The starting design is a 71-residue minibinder set against an MPN domain-containing protein from Eubacteriales.

Target sequence: MPKKNENEIKVVNVRLVKEPSLYSTKEVTSPEAVMEVVAGELKNYDREVFAILNLKTNGKPINLHICSVGTLDAAMINPREAFKAIILSNAASFICIHNHPSGNCEPSPADIAVTERMVRCGELMGIKMLDHIIIAAETGEQASFLRKGLLDGMRSRDDYTSEWER

Starting sequence: SKSPESPIMDIEVVSDEPEEVVLSELQKIGDNVVSRVKQQEGYEAEAEVEKLDDEDENVYRLEITVYRVSN

Backbone model:
Amino acid sequence: MPKKNENEIKVVNVRLVKEPSLYSTKEVTSPEAVMEVVAGELKNYDREVFAILNLKTNGKPINLHICSVGTLDAAMINPREAFKAIILSNAASFICIHNHPSGNCEPSPADIAVTERMVRCGELMGIKMLDHIIIAAETGEQASFLRKGLLDGMRSRDDYTSEWER
Amino acid sequence: SKSPESPIMDIEVVSDEPEEVVLSELQKIGDNVVSRVKQQEGYEAEAEVEKLDDEDENVYRLEITVYRVSN
């Protein structure tokens, strides 16, 4: 399983095997707790990263799945592909994480669009998206969609007509 | 009655674990998703797991289909 060289450029796609768990015994109940779990990994990237932190029923981490690396917009993140890893991890819930290596942590329209699609996919599959956290890697700041009230407008529908259902 | 739909999720897994273990684990994962989907009014779901014919690798497929149910 080890990769054969250090300079391999990865377009991360899930060839799903059971991954080792992140080493954390603590429930993840806040954006600050998320940062403690993921900061070490995300600091290694000087480009935008979209990742998913999968959680057990008790709120402890299962794994961190890197969905994409590079300058991306909502059209490049496919909720269908991201959800394969969530499902195979047998996640009870998940948190979306997106870093802005050189910017502030204000959600972009693309960030909002991808978040809404992930919320809808989670509702359809019964695996709740708890939050989306944007990390401004240069400043160390973070923003929570939940704390900003942005998720309130995305939830509470049983609408099955999302592009996912197509 | 239910409307025919394309599969919503089609996941392929490569594993060298014993076949019965892989099929059982994938079925359990699929059943959990189906159970959660069925809790939503107006929806039904099915999960199917199979080993695919591949001469080089042990490949499995978990397929989850979600249906909107007509009244």

Structures and changes in binding are all predictions; nothing here is measured.

The binder presents its first strand and helix to a greasy patch formed by the target's Phe83, Ile87, Leu88 and Met125. Along the strand, Ile8 makes a backbone hydrogen bond to the target's Arg80, while Met9, Ile11 and Val13 supply packing. Ile29, Val33 and Val37 on the helix and Ile64 on the third strand add more. Binder residues Asn32 and Gln40 hydrogen-bond to the target's Asn90 and Glu123 backbone, respectively.

The first design carries M9Q and Q39A. Met9 lies against the target's Arg80, Phe83, Lys84 and Ile87; Gln39 has no steady contact. Predicted binding is essentially unchanged, and the start remains the running best. In a shifted pose, Gln9 keeps Ile87 and hydrogen-bonds to the Arg80 backbone, perhaps offsetting lost packing.

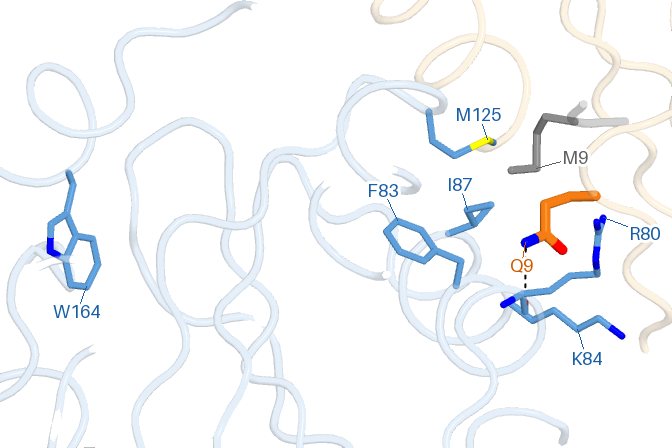
M9Q near target Arg80, Phe83, Lys84 and Ile87, with the old side chain gray, the new one orange and the target blue. In every panel, a dashed line is a polar contact in that particular model; the text counts only contacts that most of the models share.

Next come I11F and Q40L. Ile11 rests on the target's Lys84, Ile87 and Leu88, and Gln40 bonds to its Glu123 backbone. The calculation strongly disfavors the pair, finding no reliable pose. The ring may fit poorly, and leucine's side chain cannot hydrogen-bond.

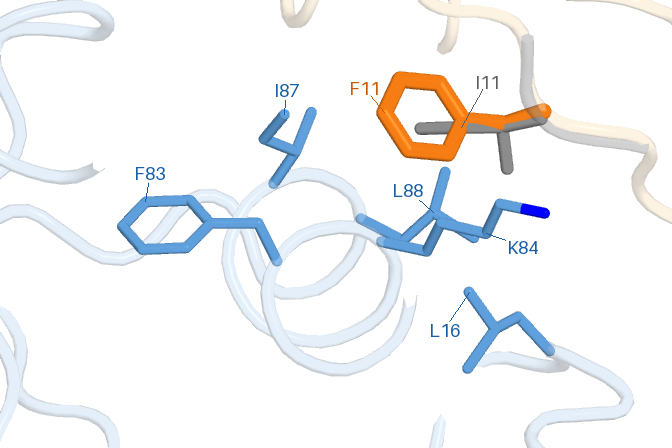
I11F beside target Lys84, Ile87 and Leu88.

Q40L returns with E5D, L26F and L62M. Glu5 has no steady contact, while Leu26 and Leu62 graze the target's Leu88 and Ile87, respectively. Predicted binding is much weaker, with no trustworthy placement. Sharing Q40L with the previous design makes the lost hydrogen bond a suspect, though an unproven one.

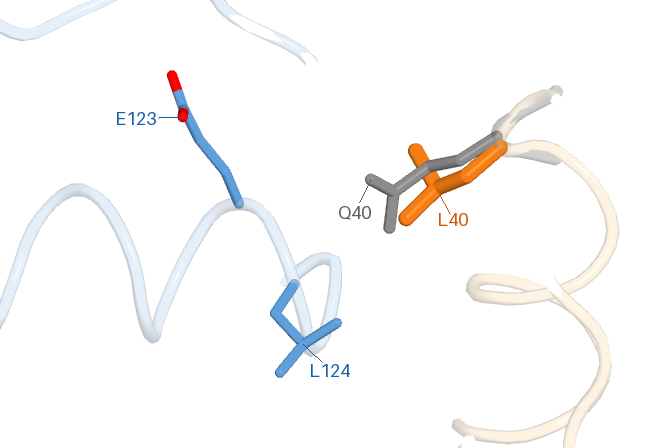
Q40L beside target Glu123 and Leu124.

I11R, V13W, V14F and R68W follow. Ile11 and Val13 both cover the target's Leu88, Val14 brushes its Arg15, and Arg68 is free. Predicted binding is greatly reduced, and the pose is uncertain. Charge and bulk over the greasy patch are plausible causes.

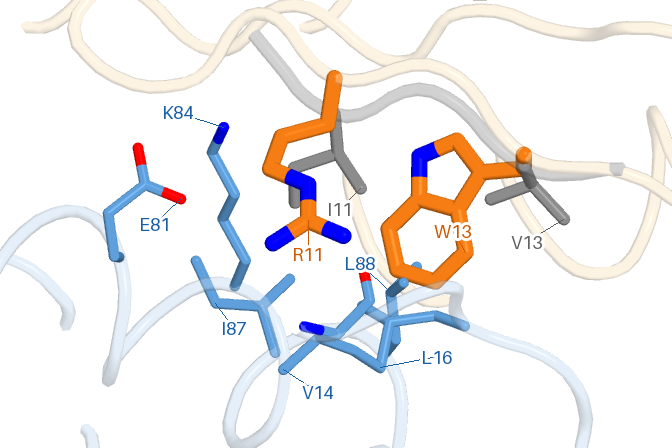
I11R and V13W near target Lys84, Ile87 and Leu88.

D10S and L26E replace residues that only skim the target's Lys84 and Leu88, respectively. Predicted binding is weaker. Ser10 still skims Lys84, but Glu26 has no steady contact; a carboxylate may be unwelcome where leucine could support the binder's core.

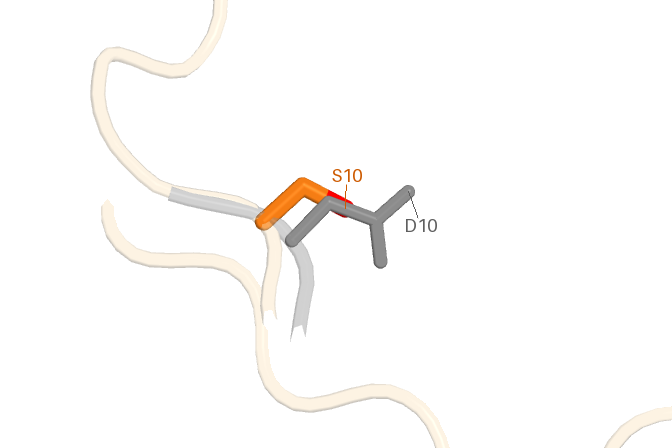
D10S, with no target residue close enough to draw.

D10Q and L62E again alter light contacts, with the target's Lys84 and Ile87. This design is heavily disfavored by the calculation and cannot be placed confidently. Glu62 may bury a charge between the binder's core and the interface.

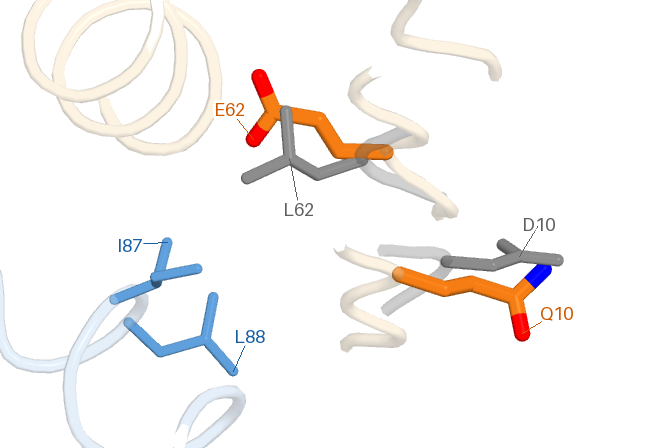
D10Q and L62E with target Ile87 and Leu88.

Another design combines E5R, M9P, I29V and E57D. Neither glutamate has a steady contact, but Met9 spans four target residues and Ile29 meets the target's Ile87, Leu88 and Asn90. Predicted binding is reduced. The pose shifts, leaving Pro9 on Arg80 and Val29 on Ile87 alone. Ile8 gains the target's Phe83 and Arg5 grazes its Leu124, apparently too little compensation.

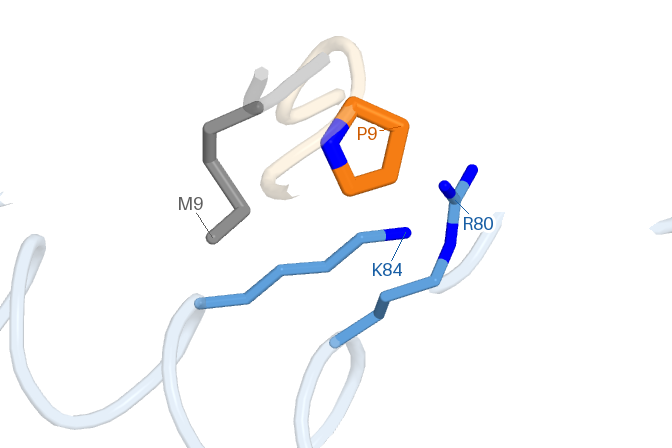
M9P near target Arg80 and Lys84.

I64K and R68Y change the third strand, where Ile64 packs against the target's Ile87 and Arg68 is free. Predicted binding is far weaker, and no dependable pose emerges. Lysine probably brings an unpaired charge into a hydrophobic seam.

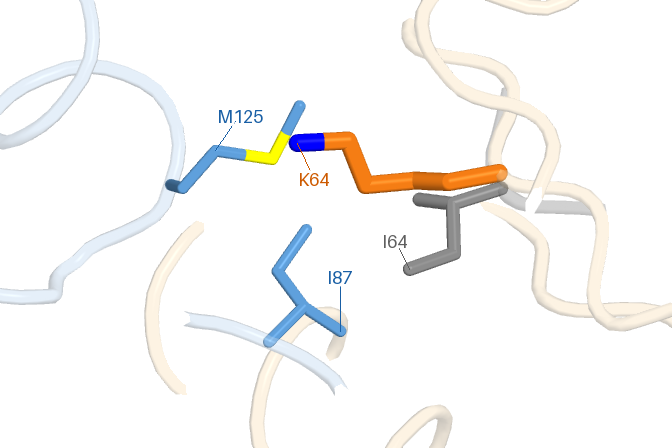
I64K beside target Ile87 and Met125.

P7Y and V21E replace residues on the first strand and helix, neither in steady contact with the target. Predicted binding is improved, making this the running best. Tyr7 hydrogen-bonds to the target's Arg80 and covers its Leu124 and Met125. Glu21 finds no partner, so the ring's extension of the interface is the likelier explanation.

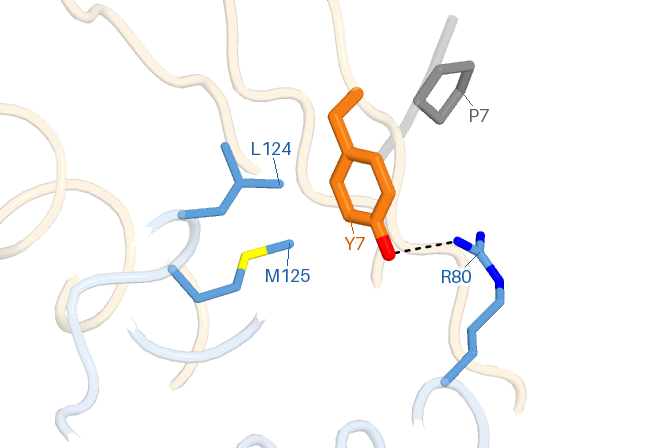
P7Y with target Arg80, Leu124 and Met125.

On that background, I11V and L26A shorten one residue packed against the target's Lys84, Ile87 and Leu88 and another grazing Leu88. The calculation strongly disfavors them. Val11 keeps all three partners, but Ala26 loses its contact and Met9 slips off Ile87, suggesting looser packing.

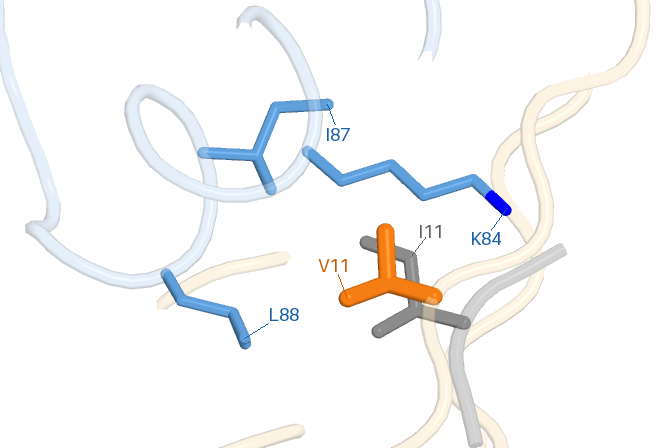
I11V beside target Lys84, Ile87 and Leu88.

I11L reshapes the same strand position, while V37I enlarges a helix residue resting on the target's Met125. Predicted binding is sharply reduced, without a credible pose. Both are conservative substitutions, so shape may matter here as much as hydrophobicity.

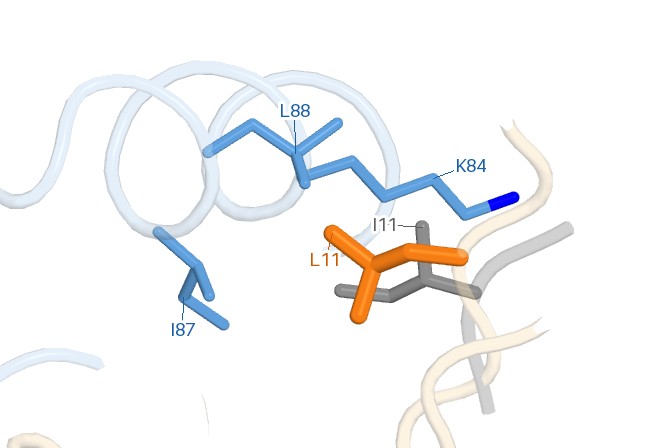
I11L beside target Lys84, Ile87 and Leu88.

S15D, E17D, Q40K and Y43W come together. Of the old residues, only Gln40 has a steady contact, to the target's Glu123 backbone. Predicted binding is stronger, and this becomes the running best. Asp15 and Asp17 form salt bridges with the target's Lys18, Lys40 retains the backbone bond, and Trp43 lies against the target's Leu124 and Tyr160. Tyr7 gives up Arg80 and Met125. The added charge pairing and aromatic surface probably outweigh that loss, though no substitution is isolated.

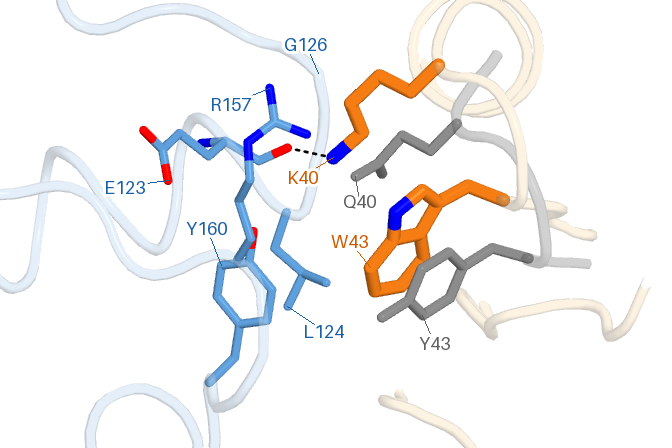
Q40K and Y43W near target Glu123, Leu124, Arg157 and Tyr160.

The next design adds M9R, V14G, K28E and N32D. Met9 now touches the target's Arg80, Lys84, Ile87 and Met125, and Val14 is free. Lys28 brushes the target's Asn90, to which Asn32 hydrogen-bonds. Predicted binding is much weaker, and the placement is unreliable. Arg9 would face two positive residues, and glycine may loosen the strand.

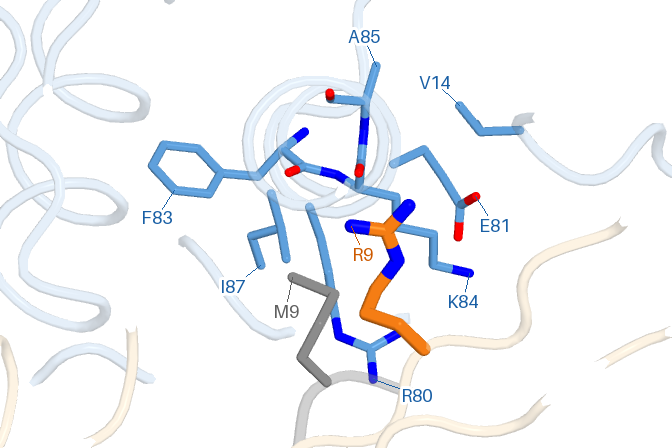
M9R near target Arg80, Phe83, Lys84 and Ile87.

S3N, M9I, I11Q and E25L alter the free Ser3, both strand residues over the target's Ile87, and Glu25, which rests on its Leu16. The set is strongly disfavored by the calculation, with no convincing pose. Isoleucine may lack methionine's reach, and glutamine puts a polar group on the greasy patch.

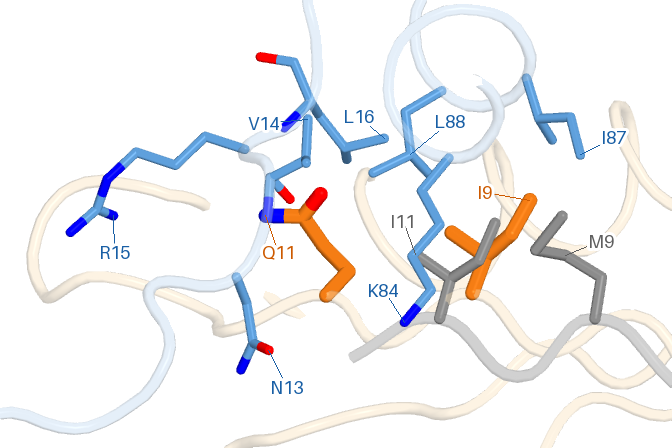
M9I and I11Q near target Lys84, Ile87 and Leu88.

S3G and E12P, at positions without steady contacts, accompany M9F at the patch and W43Y, where tryptophan covers the target's Leu124 and Tyr160. Predicted binding is greatly reduced, and the pose is unresolved. Proline may distort the strand, while tyrosine offers less surface than tryptophan.

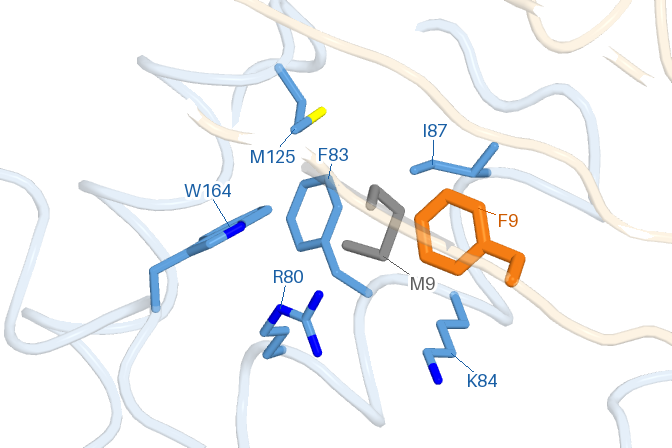
M9F near target Arg80, Phe83, Lys84 and Ile87.

M9Q reappears with K40Q, replacing the methionine on the patch and the lysine bonded to the target's Glu123 backbone. Predicted binding is far weaker. Gln9 again bonds to the target's Arg80 backbone and touches Ile87. Gln40 keeps Glu123 and adds a hydrogen bond to the target's Arg157, and Tyr7 regains Met125. These contacts explain the result poorly. Since M9Q was tolerated earlier, either lysine's charge or the changed background may matter.

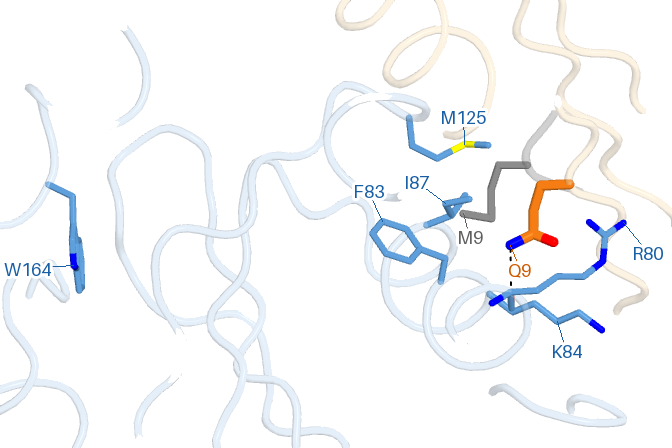
M9Q near target Arg80, Lys84, Ile87 and Met125.

L26W and V66M enlarge Leu26, now on the target's Leu16, and Val66, on its Leu124 and Met125. The calculation disfavors this by a wide margin. Met66 keeps both partners, but the pose shifts, with Trp26 taking the target's Leu88 and Val13 losing it. The extra bulk seems to displace existing packing.

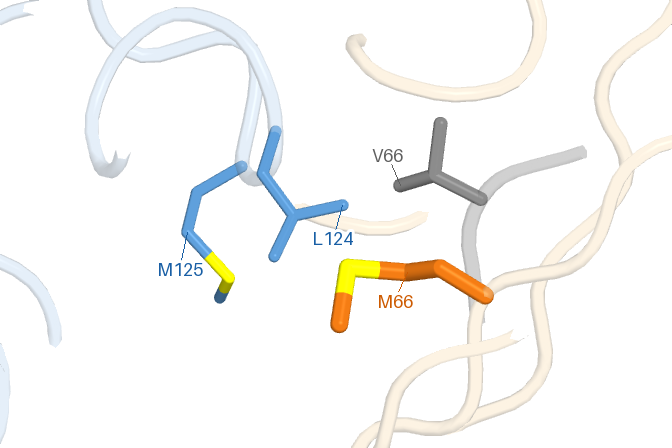
V66M beside target Leu124 and Met125.

M9F and E12P recur with S6P and R68K. Ser6 and Glu12 are free, Met9 fills the patch, and Arg68 grazes the target's Arg157 and Tyr160. Predicted binding is much reduced. In a shifted pose, Phe9 keeps only the target's Lys84 and Ile87, Ile11 loses both, and Val13 leaves Leu88. Although Tyr7 and Ile64 gain the target's Met125, the strand appears unseated, perhaps by the ring or Pro12.

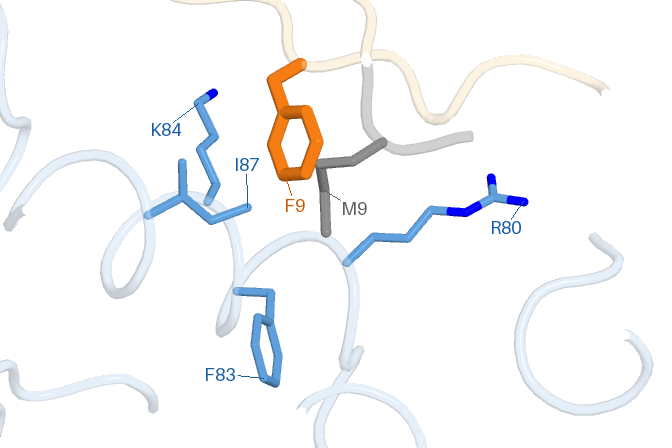
M9F near target Arg80, Phe83, Lys84 and Ile87.

The best design overall carries P7Y, V21E, S15D, E17D, Q40K and Y43W. Its interface is confidently modelled, and predicted binding is much stronger than at the start.

Final sequence: SKSPESYIMDIEVVDDDPEEEVLSELQKIGDNVVSRVKQKEGWEAEAEVEKLDDEDENVYRLEITVYRVSN

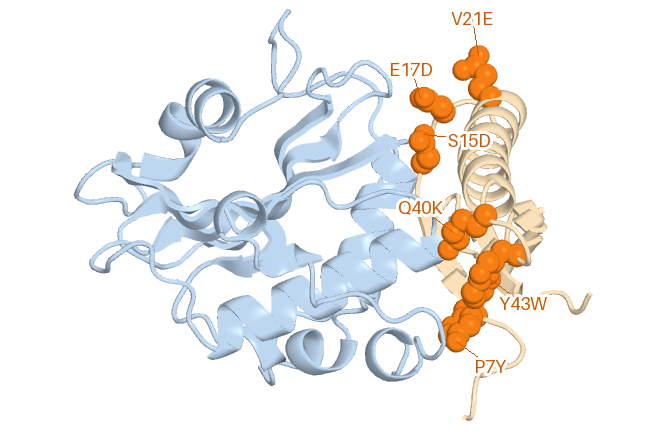
The final complex, target pale blue and binder pale orange, with changed side chains as orange spheres.

For this target, the predictions favor a closely fitted aliphatic center: binder Met9, Ile11, Val13, Ile29, Val33, Val37, Ile64 and Val66 over the target's Ile87, Leu88, Leu124 and Met125, supported by Leu26 and Leu62. Every design altering Ile11 is disfavored, though always with other substitutions present. The first strand's backbone bonds to the target's Arg80 and Lys84, while Asn32 and Lys40 supply hydrogen bonds to its Asn90 and Glu123 backbone.

The predicted gains lie around the edge: aromatics at binder positions 7 and 43 against the target's Leu124 and Tyr160, and aspartates at 15 and 17 beside its Lys18. The calculations argue against charging, enlarging or trimming the central side chains, placing proline at 9 or 12, and putting leucine at 40.